Q: The target is inositol monophosphatase from Pseudomonadota: MSTTGSQPSQSSEPTQLLHLVFGGELTSLEGITFRDLSKLDIVGIFPDYASAAMAWKAKAQQTVDSALTRYFIVHLHKLLQP
The starting binder is an antibody Fv: VH: DVQLQESGPSLVKPSQTLSLTCSVTGDSIKSDNWSWIRKFPGNRLEYMGYVSSKGKAKYNPSLKSRISITRDTSKNQYYLDLNSVTTEDTATYYCANFFLDYWGQGTLVTVSA VL: DIVLTQSPATLSVTPGNSVSLSCRASQSVGYFLHWYQQKSHESPRLLIKFASELESGIPSRFSGSGSGTDFTLSINSVETEDFGMYFCQQDLGNLYTFGGGTKLEIK

In silico complex, binder last:
């Protein structure tokens, strides 16, 4: 069993910087208040900014014709506490 | 890679319609949204509007009565029509994708009698 | 419409020195603020997205900060290739708007 040092290479392992992508329909563009919290689109949690940005772009482009729909990237790695 | 190129006249007379074409290569325009932007003398940028993947357009309110943005997915092109131009419409016109990370080279259109 | 006010209008700098460019929004745009560079005879080039995220291929001497209404683009140790126009742009509102620009020129 290769448990010792078989963890992904610690010296070459990229740092996980968790990002959440989510969105939904806002009540107005003057703030960040969602019309219906049960309809939030939780797109996912991503290991770096690049992958989160890609997911964000896909959703923002798909929903452009919905004037009040917005997607957000949240830097979870900066907010996580035990 | 996606490439965009503007084409159309470089000189338009006042009261005429300015018509430009953006030719897109390297990707289909069908599933994406596409923008027009212009830069005035003096370096002021103005977002003019976009056409969506569903063929709907949204325009800068300052241009709403004069502007039309349309597309032809069979030619992989989208278009700008700006009616009733004046000398104040003299600008460099850019096509770009929705997120403004791919831009055409720009085309200077002069409105002059 | 969300008005973006950039200052200063012109910034003269000796290469090697550091500078900061300001963009102020007329209402909160959250982190939906992006920075572009435009050199003479070129199209705009995206530098920073979402206030602080460096675009791939952009040198690390560029950085962005701020949220809400007050944003800063910083260039650490300006190089001769950095001279040109800098614009901020927001995409929270109904349609995108740009700031009036800052011209970065050699002192």
């Amino acid at each position: 069993m290769s448990t010792t040092g078989s963890q992904p290479s610690q010296s070459s392992e990229p740092t996980q910087l968790l990002h959440l992508v989510f969105g939904g329909e806002l009540t107005s563009l003057e703030g960040i208040t969602f019309r219906d919290l049960s309809k939030l689109d939780i797109v996912g949690i991503f290991p770096d900014y690049a992958s989160a940005a890609m997911a964000w772009k896909a959703k923002a482009q798909q929903t452009v014709d919905s004037a009040l729909t917005r997607y957000f990237i949240v830097h979870l790695h900066k907010l996580l506490q035990p | 890679d996606v490439q965009l190129q503007e084409s159309g006249p470089s000189l338009v007379k006042p009261s005429q319609t300015l018509s430009l074409t953006c030719s897109v290569t390297g990707d289909s325009i069908k599933s994406d949204n596409w923008s027009w932007i212009r830069k005035f003398p003096g370096n002021r940028l103005e977002y003019m509007g976009y056409v969506s993947s569903k063929g709907k357009a949204k325009y800068n309110p300052s241009l709403k009565s004069r502007i039309s943005i349309t597309r032809d997915t069979s030619k992989n092109q989208y278009y700008l029509d700006l009616n009733s131009v004046t000398t104040e419409d003299t600008a460099t016109y850019y096509c770009a994708n929705f997120f403004l990370d791919y831009w055409g080279q720009g085309t200077l259109v002069t409105v002059s009698a | 419409d969300i008005v973006l006010t950039q200052s200063p209008a012109t910034l003269s700098v000796t290469p090697g020195n550091s500078v900061s460019l300001s963009c102020r929004a007329s209402q909160s745009v959250g982190y939906f603020l992006h920075w572009y560079q435009q050199k003479s005879h070129e199209s705009p080039r995206l530098l920073i997205k979402f206030a602080s995220e460096l675009e791939s291929g952009i040198p690390s001497r560029f950085s962005g900060s701020g949220s809400g209404t007050d944003f800063t683009l910083s260039i650490n140790s300006v190089e001769t290739e950095d001279f040109g126009m800098y614009f901020c742009q927001q995409d929270l509102g109904n349609l995108y708007t740009f700031g009036g620009g800052t011209k970065l020129e050699i002192k």
With residues numbered sequentially along each chain, how does it sit?

A: All structures and binding effects here are computed, not measured. VH F99 lies against the target's helical W56, K57, A60 and Q61, while VH D101 forms a salt bridge with K57 and VH D32 hydrogen-bonds to Q61. VH Y50 and F98 meet target V64. VL F32, F50 and E53 together cover target Y49, W56, F72, I73 and H75, and VL residues 92 to 94 reach target L29 and R70.

Q: What does VH S31->T + VH Y50->H do?

A: Predicted binding is essentially unchanged, so the starting design stays. VH position 31 loses a glancing contact with target Q61. Histidine still touches target V64 but lacks tyrosine's hydrogen bond to its backbone, suggesting that bond matters little.

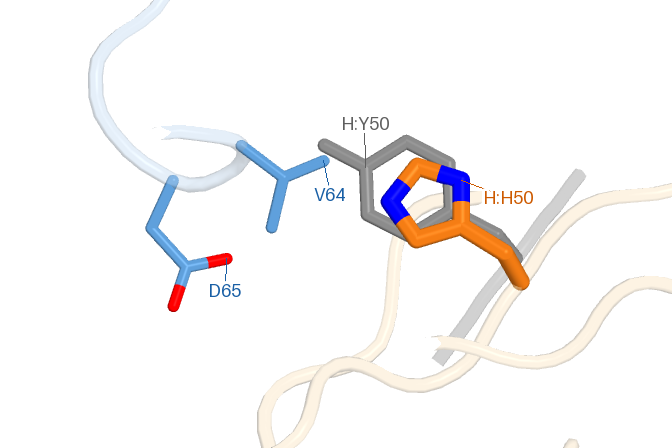
VH Y50->H near target V64 and D65, with the old side chain gray, the new one orange and target residues blue. Only one of the repeated predictions is pictured each time, with dashes for its possible hydrogen bonds; the text goes by what most predictions agree on, which may be fewer bonds.

Q: What about VL L92->F?

A: It is predicted to stabilize the complex and enters the working design. Leucine touches only target R70. Phenylalanine keeps that contact and the backbone hydrogen bond while reaching target L29, I32 and F72. The larger ring probably fills this hydrophobic patch better, although VL E53 loses its hydrogen bond to target H75.

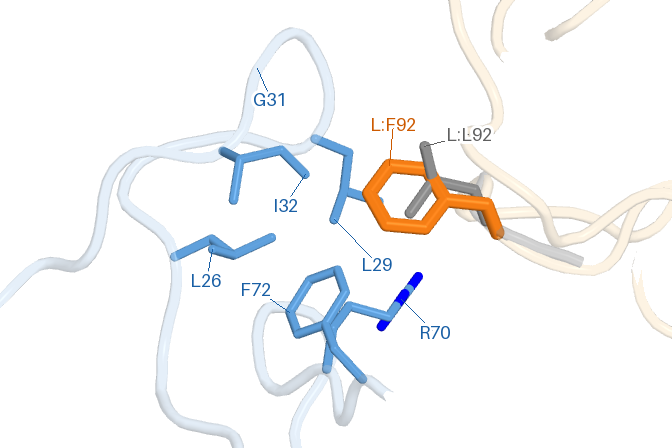
VL L92->F among target L26, L29, I32, R70 and F72.

Q: And VH D101->H?

A: This is predicted to diminish binding sharply and is dropped. The variant cannot be placed reliably on the target. Aspartate pairs with the positive target K57, so losing the negative charge is a likely cause.

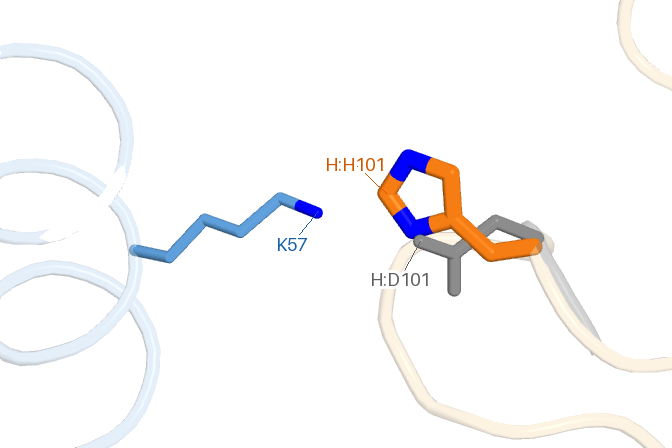
VH D101->H beside target K57, overlaid on the earlier pose.

Q: How does VL F50->Y fare?

A: It is predicted to destabilize the complex, so phenylalanine stays. Both rings rest against target Y49 and W56, and the contacts do not explain the hydroxyl's cost.

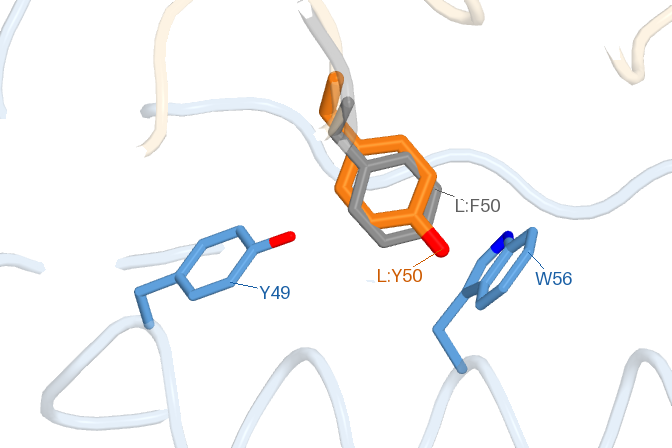
VL F50->Y beside target Y49 and W56.

Q: What happens with VH S52->Y?

A: Strong destabilization is predicted, and serine is retained. In the working design it hydrogen-bonds to target D65. The variant has no dependable modelled position; perhaps a bulky ring cannot fit so close to that loop.

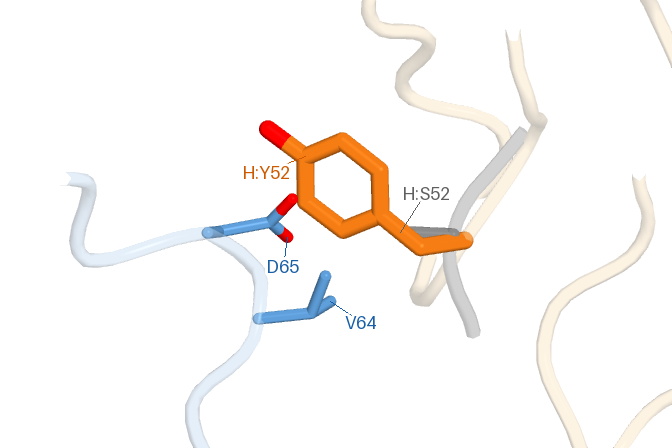
VH S52->Y near target V64 and D65, overlaid on the earlier pose.

Q: And VH Y50->L?

A: Predicted binding holds about level, and the mutation is not kept. Leucine touches target V64 without tyrosine's hydrogen bond. Meanwhile VH F98 gains contact with target A60 and Q61, and VL E53 regains its bond to target H75, possibly offsetting any loss.

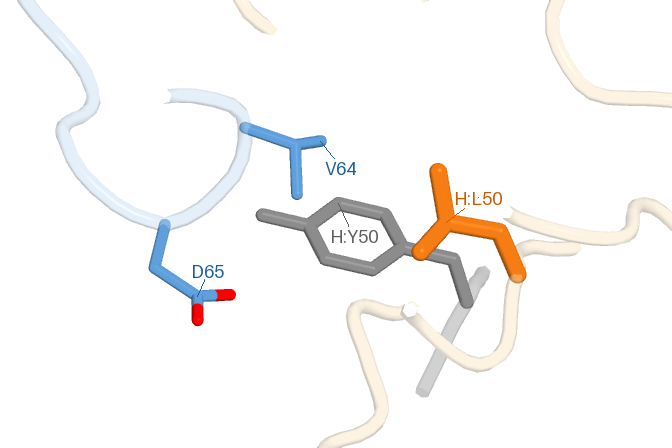
VH Y50->L near target V64 and D65.

Q: What does VL F50->S do?

A: It leaves predicted stability much the same, so the working design stands. Serine trades the ring's contacts with target Y49 and W56 for a hydrogen bond to Y49. An aromatic residue seems optional here.

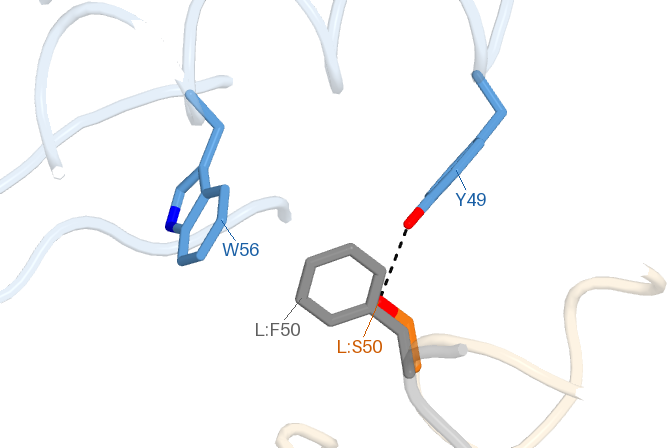
VL F50->S beside target Y49 and W56.

Q: How about VH Y50->N + VL N94->L?

A: The pair is predicted to diminish binding greatly and is discarded. The original residues touch target V64 and L29, respectively. With the variant's placement uncertain, neither mutation can be singled out.

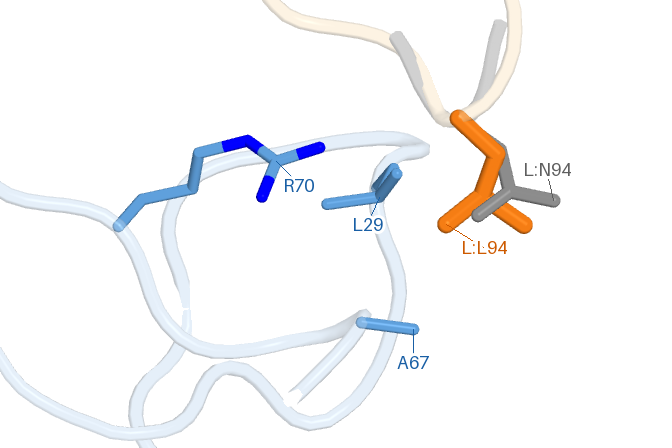
VL N94->L near target L29, A67 and R70.

Q: What comes of VH D32->S + VH S52->I + VH F99->Y + VL N94->W?

A: This trial is predicted to destabilize the complex severely, and nothing carries forward. No trustworthy arrangement emerges. The replaced residues hydrogen-bond to target Q61 and D65, cover the helix and touch target L29, so several causes are possible.

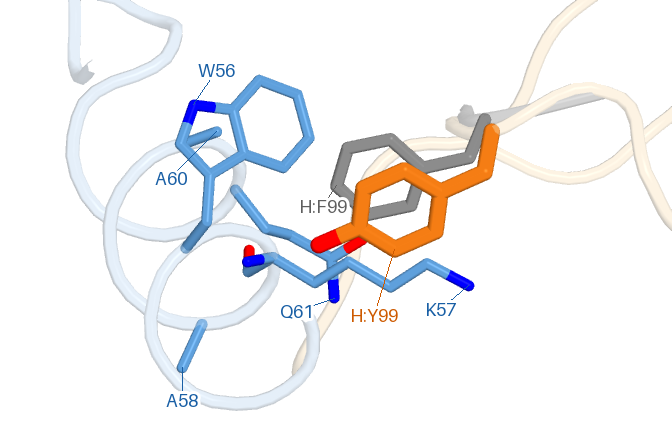
VH F99->Y near target W56, K57, A60 and Q61, overlaid on the earlier pose.

Q: And VH D32->Q?

A: It is predicted to boost binding and joins the working design. Glutamine stays against target Q61 but lacks aspartate's hydrogen bond, while VL E53 recovers its bond to target H75. A neutral side chain may be easier to bury here, though the local contacts do not explain the gain.

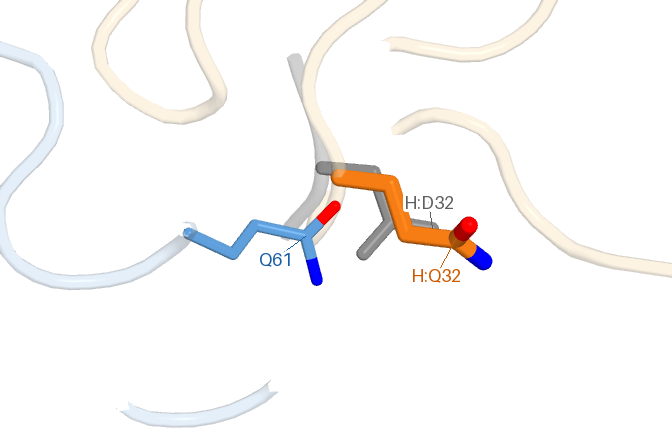
VH D32->Q beside target Q61.

Q: What about VH Y50->L + VL F50->K?

A: Together they are predicted to stabilize the complex, and both are kept. Leucine only grazes target V64, which VH K58 now engages, and VH S52 loses its bond to target D65. The new lysine gives up target Y49 but lies along W56 and I73, presumably using its hydrocarbon stem. VL K49 also no longer sits near target K57, which may ease repulsion. Leucine alone made little difference earlier, but lysine is never tested alone, so the credit belongs to the pair.

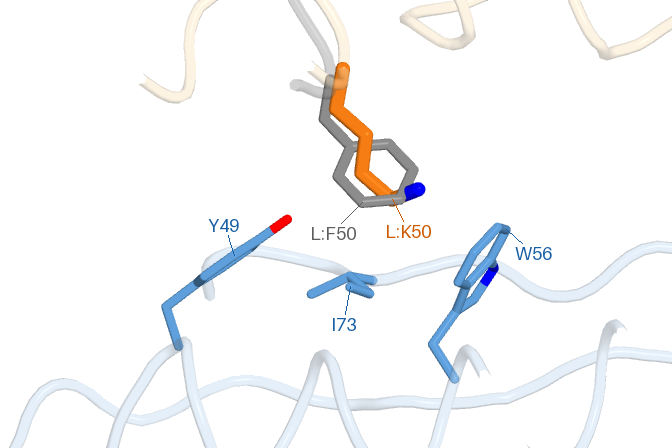
VL F50->K among target Y49, W56 and I73.

Q: How does VH L50->Y + VL G30->I + VL G93->D + VL N94->K fare?

A: The set is predicted to boost binding and becomes the working design. Tyrosine restores contact with target V64, and the VH S52 bond returns. VL I30 reaches target I32 and F72, where glycine made no lasting contact. VL D93 touches target L29, replacing glycine's backbone bond to target R70.

VL N94 by now touches target A67 and bonds to R70. Lysine instead hydrogen-bonds to the backbone of target T63, V64, S66 and T69. Backbone carbonyls suit its positive tip, perhaps outweighing repulsion from target R70, though no mutation's share is isolated.

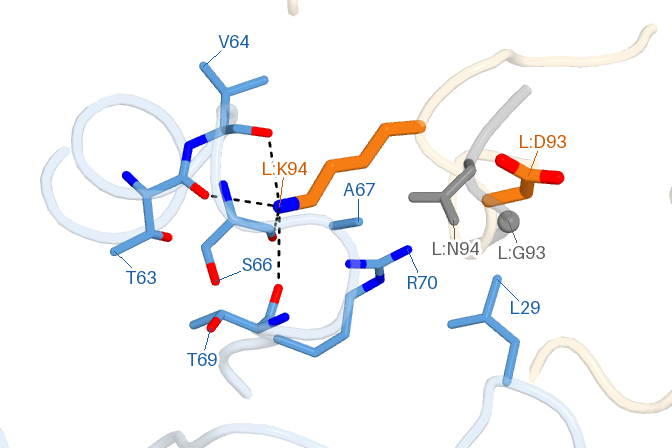
VL N94->K + VL G93->D near target L29, T63, V64, S66, T69 and R70.

Q: And VH F99->Y + VL Y31->I + VL F32->L + VL D93->I?

A: These are predicted to diminish binding steeply and are set aside. The new contacts are too uncertain to read. The mutations remove the VL Y31 hydroxyl that bonds to target I73's backbone and the VL F32 ring against target W56 and F72, but any of the four could contribute.

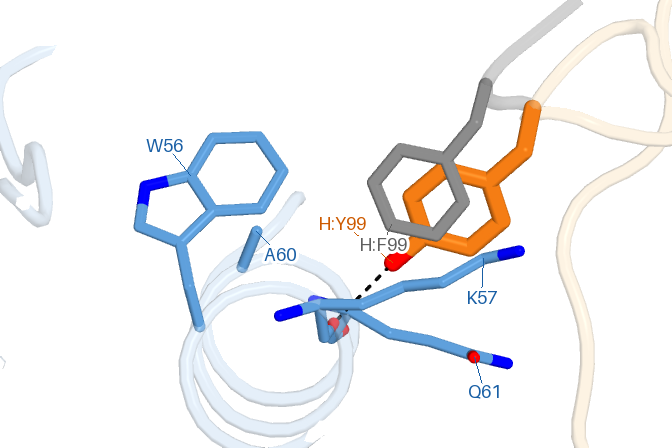
VH F99->Y near target W56, K57, A60 and Q61.

Q: What does VL F32->M + VL F92->V do?

A: It is predicted to destabilize the complex greatly, so both rings stay. Methionine loses steady contact with target W56 and F72. Valine keeps target L29 and the backbone bond to R70 but no longer rests against L26 or R70. VL K94 also loses some of its bonds. Broad rings apparently cover this surface better.

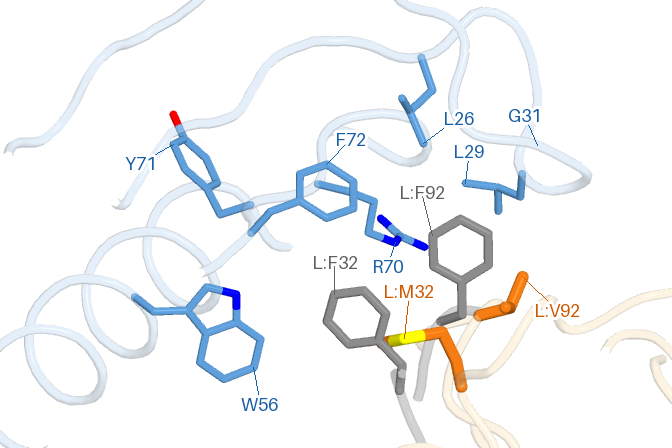
VL F92->V + VL F32->M near target L26, L29, W56, R70 and F72.

Q: What about VH N33->S + VH K56->S + VH F99->Y + VL D93->K?

A: Predicted binding is greatly diminished, and the working design stands. VH S33 and S56 hydrogen-bond to target Q61 and D65, respectively, and VL K93 still touches target L29. VH Y99 bonds to target Q61 and K57's backbone but leaves A60. Elsewhere, VH Q32 loses target Q61 and VL K94 loses target T69. The new polar contacts seemingly cannot compensate.

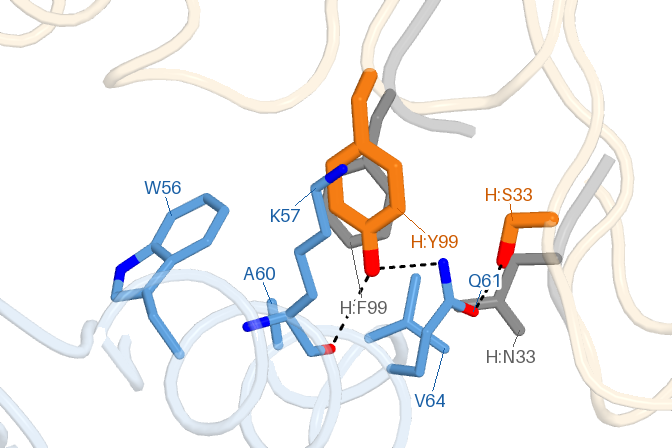
VH F99->Y + VH N33->S near target W56, K57, A60, Q61 and V64.

Q: And VH Q32->N + VH Y50->F + VL K50->M + VL F92->D?

A: This combination is predicted to destabilize the complex strongly and is not adopted. Asparagine bonds to target Q61 and phenylalanine keeps V64, but methionine loses target I73 and aspartate only brushes L29 and R70. The binder shifts, breaking hydrogen bonds from VH N33 and S52. A charge in the hydrophobic patch is one plausible cause.

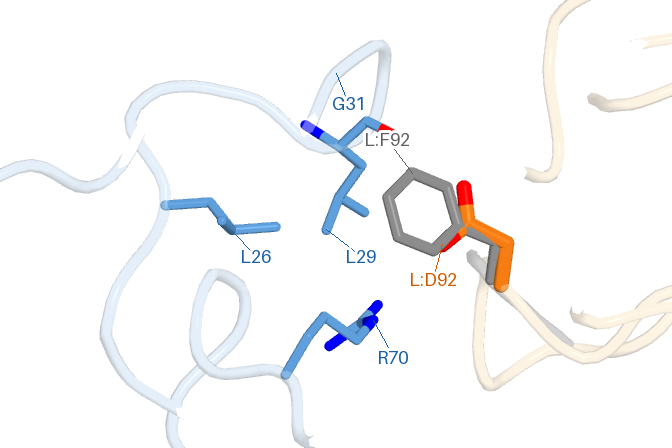
VL F92->D near target L26, L29, G31 and R70.

Q: Which design comes out best overall?

A: The one carrying VH D32->Q + VL G30->I + VL F50->K + VL L92->F + VL G93->D + VL N94->K. These mutations are predicted to boost binding greatly over the start, with a confidently modelled interface: VH: DVQLQESGPSLVKPSQTLSLTCSVTGDSIKSQNWSWIRKFPGNRLEYMGYVSSKGKAKYNPSLKSRISITRDTSKNQYYLDLNSVTTEDTATYYCANFFLDYWGQGTLVTVSA VL: DIVLTQSPATLSVTPGNSVSLSCRASQSVIYFLHWYQQKSHESPRLLIKKASELESGIPSRFSGSGSGTDFTLSINSVETEDFGMYFCQQDFDKLYTFGGGTKLEIK

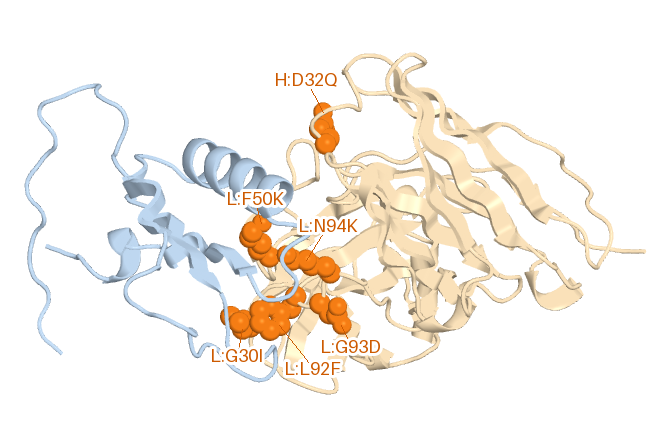
The final complex, with the target pale blue, the binder pale orange and side chains that differ from the start as orange spheres.

Q: What does this target want from a binder?

A: The predictions favor broad hydrophobic coverage: VL F92 against target L26, L29 and R70, VL F32 against target W56 and F72, and VH F99 along the helix. Around these, they favor acidic VH D101 facing target K57, small polar VH S52 beside target D65, and neutral VH Q32 at target Q61. Hydrophobic VL I30 and the backbone-binding VL K94 are favored as part of a group. Position 50 is more tolerant in both chains, although tyrosine is disfavored in VL.

The predictions argue against removing the VH D101 charge or adding bulk at VH position 52. With less certainty, since these mutations only appear in combinations, they also disfavor tyrosine at VH position 99 and giving up the rings at VL positions 32 and 92.